Shaping an antibody interface on ThiS

The surface in question is one face of ThiS, a small sulfur carrier protein from Pseudomonadota. It combines strands bearing small hydrophobic and acidic side chains, arginines in the neighbouring loops and helices, and a glycine-rich tail. The binder was an antibody Fv.

Target sequence: MSETLHVQLNGETRRLEPGATITALLEAERLAERRVAVEVNGEIVPRGRHAEHALRDGDKIEIVHALGGG

Starting design: VH: QVQLQQSGPEVVKPGASVKMSCKASGYTSRRTSSHWVRQKPGQGLDWIGYIFLGAGLEDYDEKFKGKATLTSDTSTSTAYMELSSLRSEDTAVYYCARINLFAPKPEIDQYWGQGTLVTVSS VL: DIVMTQSPDSLAVSLGERVTMNCKSSQSLYDDFDGEIYLAWYQQKPGQSPKLLIYWASTRYSGVPDRFSGSGSGTDFTLTISSVQAEDVAVYYCQQQYKGVTFGGGTKLEIK

Co-folded model of the target and the binder:
Amino acid sequence: MSETLHVQLNGETRRLEPGATITALLEAERLAERRVAVEVNGEIVPRGRHAEHALRDGDKIEIVHALGGG
Amino acid sequence: QVQLQQSGPEVVKPGASVKMSCKASGYTSRRTSSHWVRQKPGQGLDWIGYIFLGAGLEDYDEKFKGKATLTSDTSTSTAYMELSSLRSEDTAVYYCARINLFAPKPEIDQYWGQGTLVTVSS
Amino acid sequence: DIVMTQSPDSLAVSLGERVTMNCKSSQSLYDDFDGEIYLAWYQQKPGQSPKLLIYWASTRYSGVPDRFSGSGSGTDFTLTISSVQAEDVAVYYCQQQYKGVTFGGGTKLEIK
């Protein structure tokens, strides 16, 4: 559990630091200031919970844009 | 096949509020936003705003802030729009649309409702 | 706000003619994050809801006939109908989705 996490992001494998949150993932993907919805294992995680939602090894993550740039 | 059912026409007096609905039937992704568009008689299309079901995301065009309120019920796949303090100039057809957007390679699926006519008269 | 300006306001053409109509945005609709241009074209036939024709400036929506094509970049965009048919009588709207959503004023297409 102290090792790098392997997740699926939009169908592709990504490596994350242990303890990475949805917010950290969005920052790494350069989406921190964009209007996006995030789905983890088939469930939408509301924007207000992104900073506290720790990702786990094997998580399946989908990021959906609500609108362009913004 | 997805179908959007909008609530029936409304005839109301000036000053009233109206709440209309837009219900999706069929299989829809939770990754959709519900957009609302106004069309006054003989005029073009005005975007009102959107709400993304369950995601805590919404936005309004400036001229509809304080006028329109968008809400949703994910359990019934229904989006709502409430218009307040109606005046005769608010007489229009109000459309809802469901738009699926996916990153990084979005596939666009769009569905439009039939429109809800709101008539504001004394 | 991004202003969308369409021209001309209306067109009347013969069946089979090539038609172009224009749309201009007050600022670029290009998003350097994903490389896409957030410009769409809609068709609204009399008495009907709007229908999507083109998105990302030039990508034809599913089921849209090949005679419809979109082009342009930056702030200047064109919808082309290569051979106008009777069922193309409609008002055509461009729409930006880059910052909020804004429709243009529309171009009405009629058959002579």

Every structure and outcome here was computed, and none was checked by experiment. Numbering is sequential along each chain, with no antibody scheme applied. Binder residues are marked VH or VL, and unmarked residues belong to ThiS. Each step mutated the best design so far, the incumbent, and was compared with it.

Step 1. VH L57P, in CDR-H2, scored below the starting design. The leucine had rested against Val36, Ala37 and Arg47, whereas the proline variant could not be placed reliably on the target. Proline has less reach and restricts the backbone, and either could have unsettled the loop.

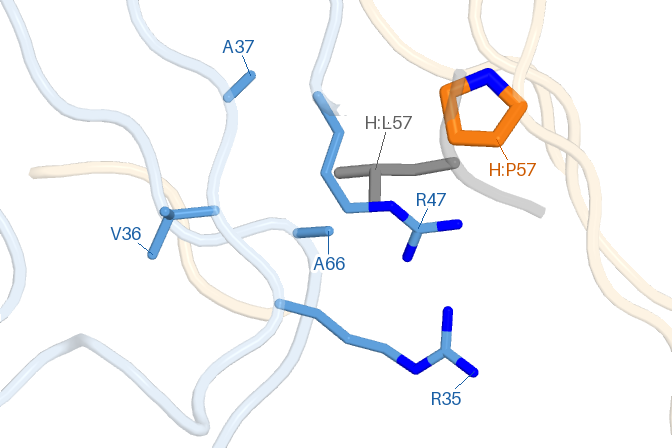
VH L57P laid onto the earlier pose near Val36, Ala37 and Arg47, with the old side chain gray, the new one orange and target residues blue. Each close-up shows one of several predicted models, with close polar atoms joined by dashes; some don't hold up in repeat predictions, and the text doesn't count them.

Step 2. VH E58W with VL Q97F left predicted affinity about the same. Both positions kept their main-chain hydrogen bonds, to Arg35 and Gly68 respectively, which may explain their tolerance of aromatic rings. VL Phe97 and VH Leu101 picked up contact with Leu67 to no clear benefit, and the incumbent stayed.

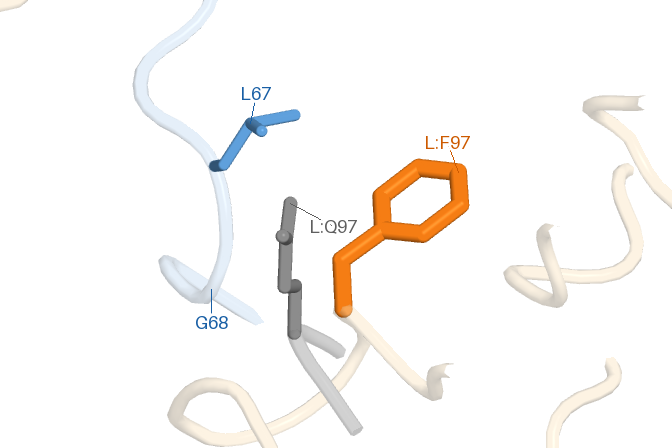
VL Q97F beside Leu67 and Gly68.

Step 3. VL K99R, in CDR-L3, scored level with the incumbent and was not kept. The lysine had only grazed Gly70, while arginine lay against it and hydrogen-bonded to its backbone. A bond to the very tip of a flexible tail may be worth little.

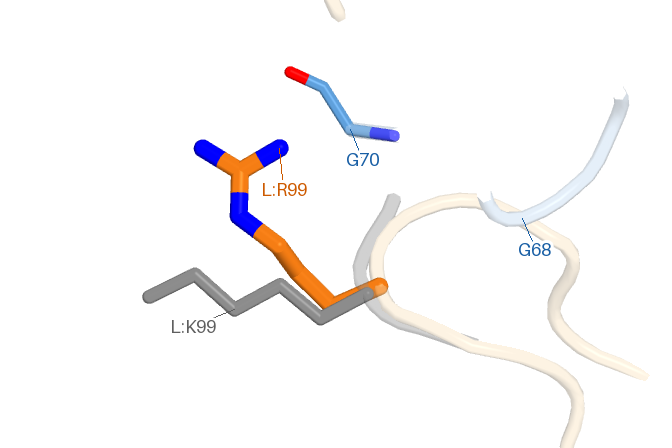
VL K99R near Gly68 and Gly70.

Step 4. VH R31H with VH E58Y was inferior by the score. VH Arg31, in CDR-H1, had formed salt bridges with Glu39 and Glu62 and leaned on Val64; the variant yielded no dependable pose. Shorter and mostly uncharged, histidine is the likelier culprit, since position 58 had accepted tryptophan, but neither mutation was tested alone.

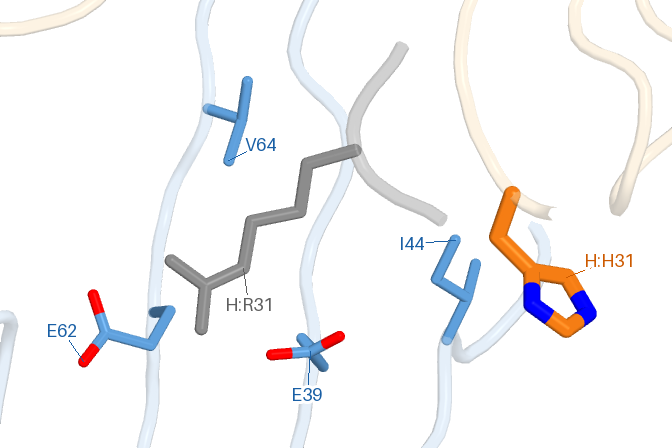
VH R31H laid onto the earlier pose, with Glu39, Ile44, Glu62 and Val64.

Step 5. With VH L57W, predicted affinity decreased. As with proline, the binding pose became uncertain. The space by Val36, Ala37 and Arg47 seems to suit a medium-sized, flexible hydrophobic side chain better than either a bulky indole or a short, rigid ring.

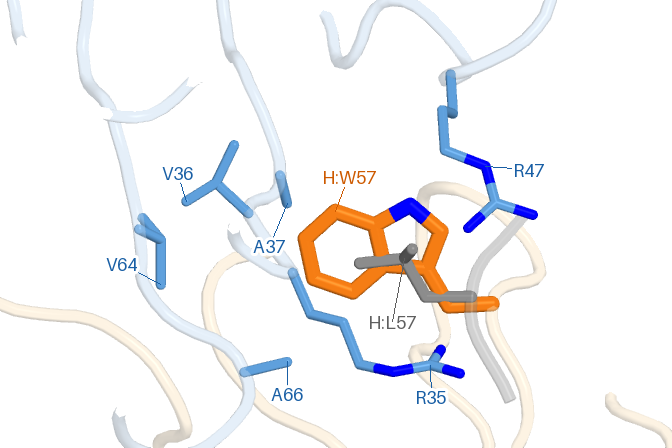
VH L57W laid onto the earlier pose, among Arg35, Val36, Ala37, Arg47 and Ala66.

Step 6. VH G56D, in CDR-H2, made the modelled interaction stronger and became the incumbent. Glycine had offered just a main-chain hydrogen bond to Arg47. Aspartate kept it, nestled against Pro46 and Arg47, and hydrogen-bonded to the backbone of Gly48. Arg47 and Gly48 begin a short helix, where exposed amide groups are natural partners for a carboxylate, so the aspartate probably acted as a cap.

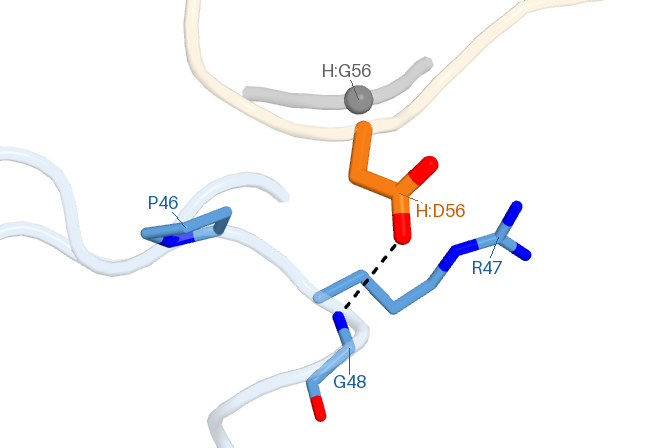
VH G56D with Pro46, Arg47 and Gly48.

Step 7. Predicted affinity fell with VH Y50E and VH F52M. Tyrosine had covered Ala66, which glutamate only brushed, while methionine preserved the phenylalanine's contact with Ala37 and also reached Ala66. Nearby, VH Asp56 lost its bond to Gly48. A charge probably fits this nonpolar patch poorly, though the two effects cannot be separated.

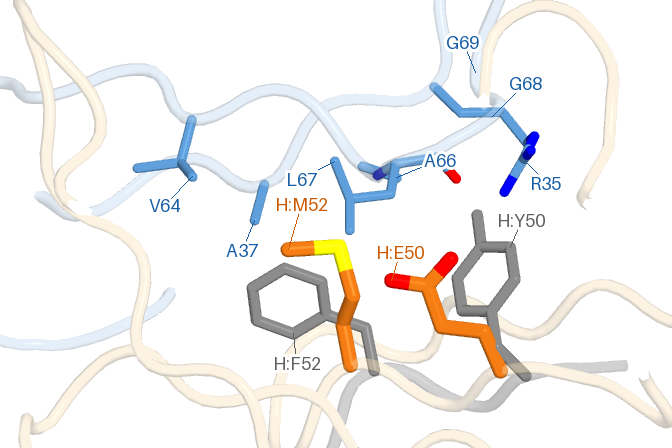
VH Y50E and F52M near Arg35, Ala37, Val64, Ala66 and Leu67.

Step 8. VH R30S, in CDR-H1, made no real difference to the score, so arginine remained. It had formed a salt bridge with Glu39 and hydrogen-bonded to the backbone of Gly42; serine managed a hydrogen bond to Glu39. Perhaps VH Arg31 next door already supplied enough positive charge.

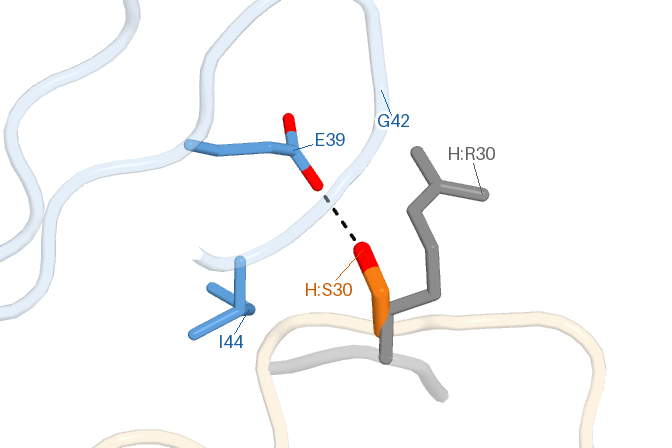
VH R30S with Glu39, Gly42 and Ile44.

Step 9. VL G100L, in CDR-L3, scored above the incumbent and replaced it. Glycine had scarcely reached Gly68, whereas leucine settled against Arg35, whose long carbon chain can partner a hydrophobic group. VH Tyr50 also gained contact with Arg35 and Leu67, and VH Pro104 with Asn10. Closer packing plausibly outweighed the lost bond between VH Glu58 and Arg35.

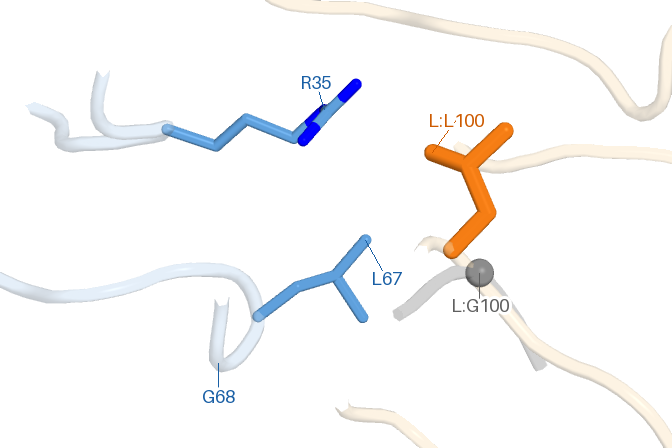
VL G100L near Arg35, Leu67 and Gly68.

Step 10. The modelled interaction got weaker with VH G54A, in CDR-H2. Glycine had sat loosely by Ile44 and Pro46, and the added methyl pressed on Ile44. Meanwhile VH Phe52 traded Val64 for Ile44, and VH Arg31 stopped packing against Glu62. Even this small addition may have nudged the loop out of position.

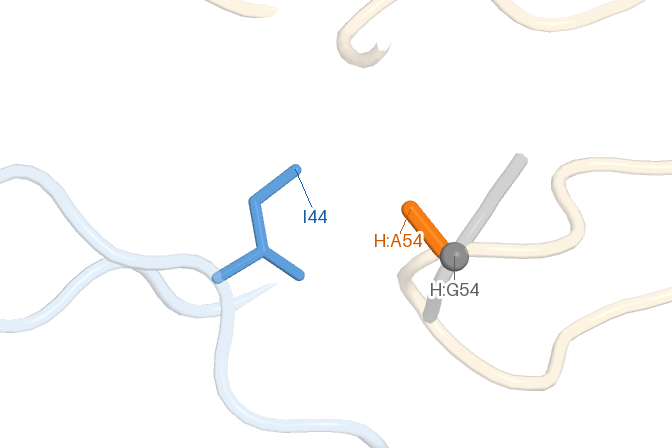
VH G54A beside Ile44.

Step 11. VL D34F, in CDR-L1, proved inferior by the score. The aspartate had no lasting target contact, while phenylalanine reached Val36, Ile63, Val64 and His65. However, VH Tyr50 and VH Leu57 let go of Arg35, and VH Phe52 left Val64. The ring appears to have won its place by shifting the antibody at the expense of CDR-H2.

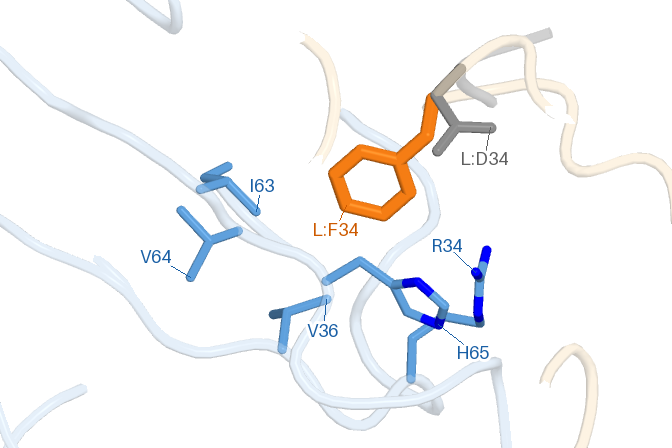
VL D34F with Arg34, Val36, Ile63, Val64 and His65, the old binder laid onto the new pose.

Step 12. VH R31K with VH L101Y increased predicted affinity, and both were carried forward. In the incumbent, arginine had paired with Glu39 and merely rested on Glu62; lysine formed salt bridges with both and touched Val64. In CDR-H3, tyrosine retained leucine's contact with Val64, extended over Ala66 and hydrogen-bonded to its backbone. VL Leu100 lost contact with Arg35. Better charge pairing and broader strand coverage could each have helped.

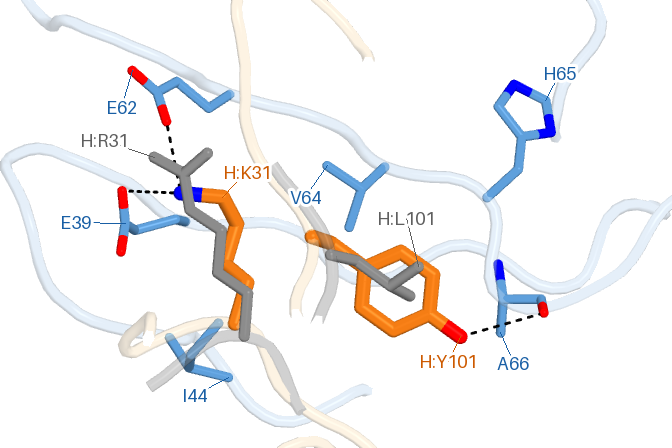
VH R31K and L101Y near Glu39, Glu62, Val64 and Ala66.

Step 13. VH Y101E with VH A103V scored below the new incumbent. Glutamate still touched Val64 but gave up tyrosine's packing and hydrogen bond at Ala66. Valine kept alanine's contact with Glu62 and added Asn10. Swapping a ring for an acid on an already acidic face is a plausible cause, although valine may have contributed.

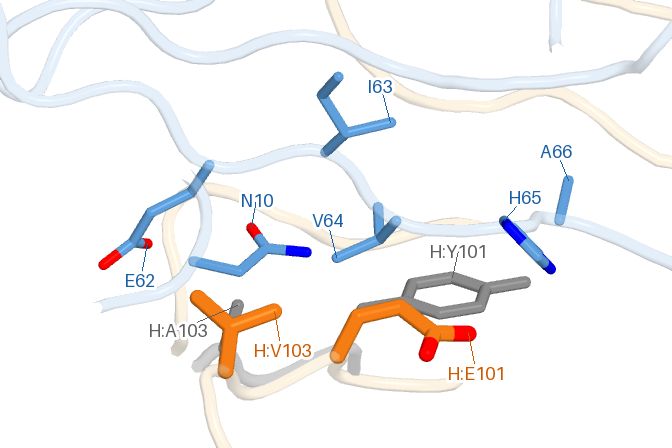
VH Y101E and A103V near Asn10, Glu62, Val64 and Ala66.

Step 14. Predicted affinity decreased sharply with VH G54A and VH D56G. Alanine again pressed on Ile44, while glycine at 56 made only glancing contact with Pro46 and Arg47, losing the hydrogen bonds to Arg47 and Gly48. Both changes had compared unfavorably before, in steps 10 and 6, so their costs probably combined.

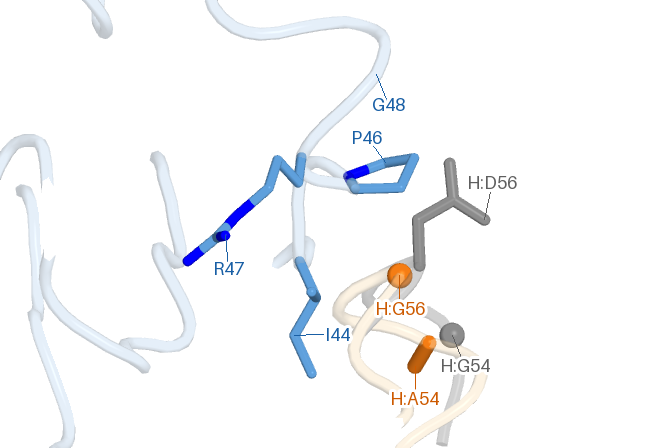
VH G54A and D56G with Ile44, Pro46, Arg47 and Gly48.

Step 15. VH D56S scored far below the incumbent. Serine preserved the main-chain bond to Arg47 but lost the packing on Pro46 and Arg47 and the bond to Gly48. Farther off, VH Tyr101 came away from Ala66. A short, neutral hydroxyl apparently could not stand in for the carboxylate.

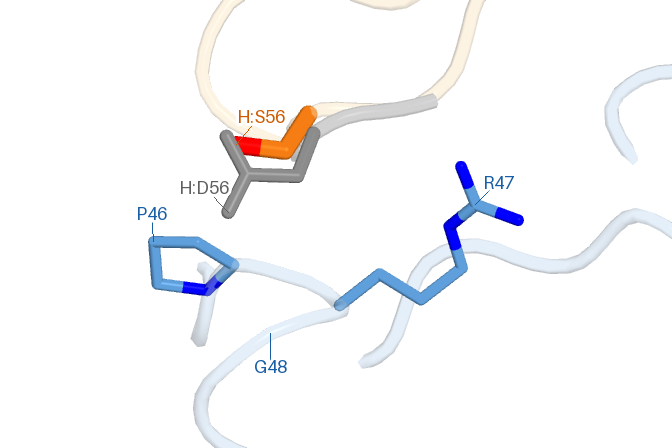
VH D56S with Pro46, Arg47 and Gly48.

Step 16. With VH D56P, the modelled interaction became much weaker. No trustworthy pose emerged, so its contacts are unknown. Proline lacks aspartate's means of bonding to Gly48 and may also have distorted the loop.

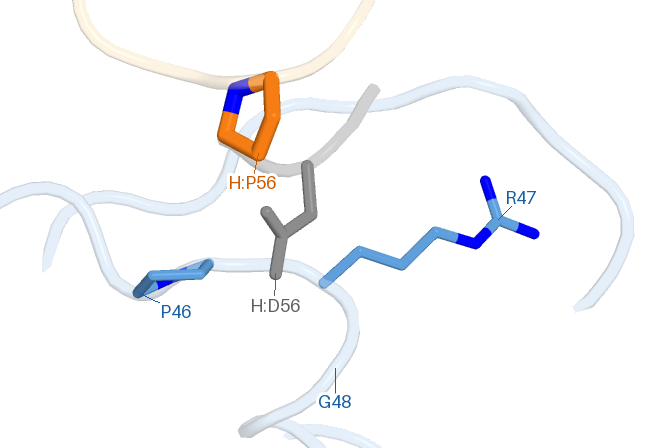
VH D56P with Pro46, Arg47 and Gly48.

The best design overall came from step 12 and carried VH R31K, G56D and L101Y together with VL G100L. It scored far above the start, with a confidently predicted interface.

Final design: VH: QVQLQQSGPEVVKPGASVKMSCKASGYTSRKTSSHWVRQKPGQGLDWIGYIFLGADLEDYDEKFKGKATLTSDTSTSTAYMELSSLRSEDTAVYYCARINYFAPKPEIDQYWGQGTLVTVSS VL: DIVMTQSPDSLAVSLGERVTMNCKSSQSLYDDFDGEIYLAWYQQKPGQSPKLLIYWASTRYSGVPDRFSGSGSGTDFTLTISSVQAEDVAVYYCQQQYKLVTFGGGTKLEIK

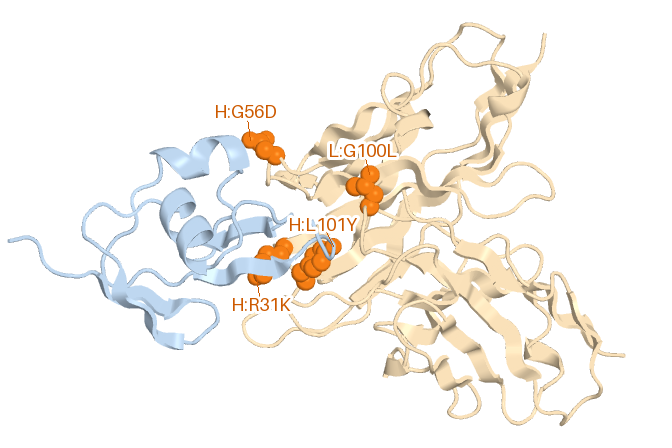
The final complex, with ThiS pale blue, the antibody pale orange and side chains that differ from the start as orange spheres.

For this face of ThiS, the predictions favor aspartate at VH 56, meeting the helix start at Arg47 and Gly48, and a long, positive side chain at VH 31, facing Glu39 and Glu62. Between these polar anchors, they favor hydrophobic cover for Val36, Ala37, Val64, Ala66 and Leu67, supplied by aromatics at VH 50, 52 and 101 and leucine at VH 57. Leucine was also preferred to glycine at VL 100, although its Arg35 contact did not persist.

Other contacts were present in both the starting and final models but never tested by mutation: VL Asp31 paired with Arg34, VL Phe33 lay against Arg30, Leu31, Arg34 and His65, and VH Asp59 sat on Arg35. VH 30 and 58 and VL 97 and 99 tolerated at least one substitution.

The predictions argue against glycine, serine or proline at VH 56, proline or tryptophan at VH 57, and even a methyl at VH 54. Paired mutations suggest avoiding acids at VH 50 and 101 and histidine at VH 31. New hydrophobic contacts, like those of phenylalanine at VL 34, seem not to pay when they loosen the hold of CDR-H2.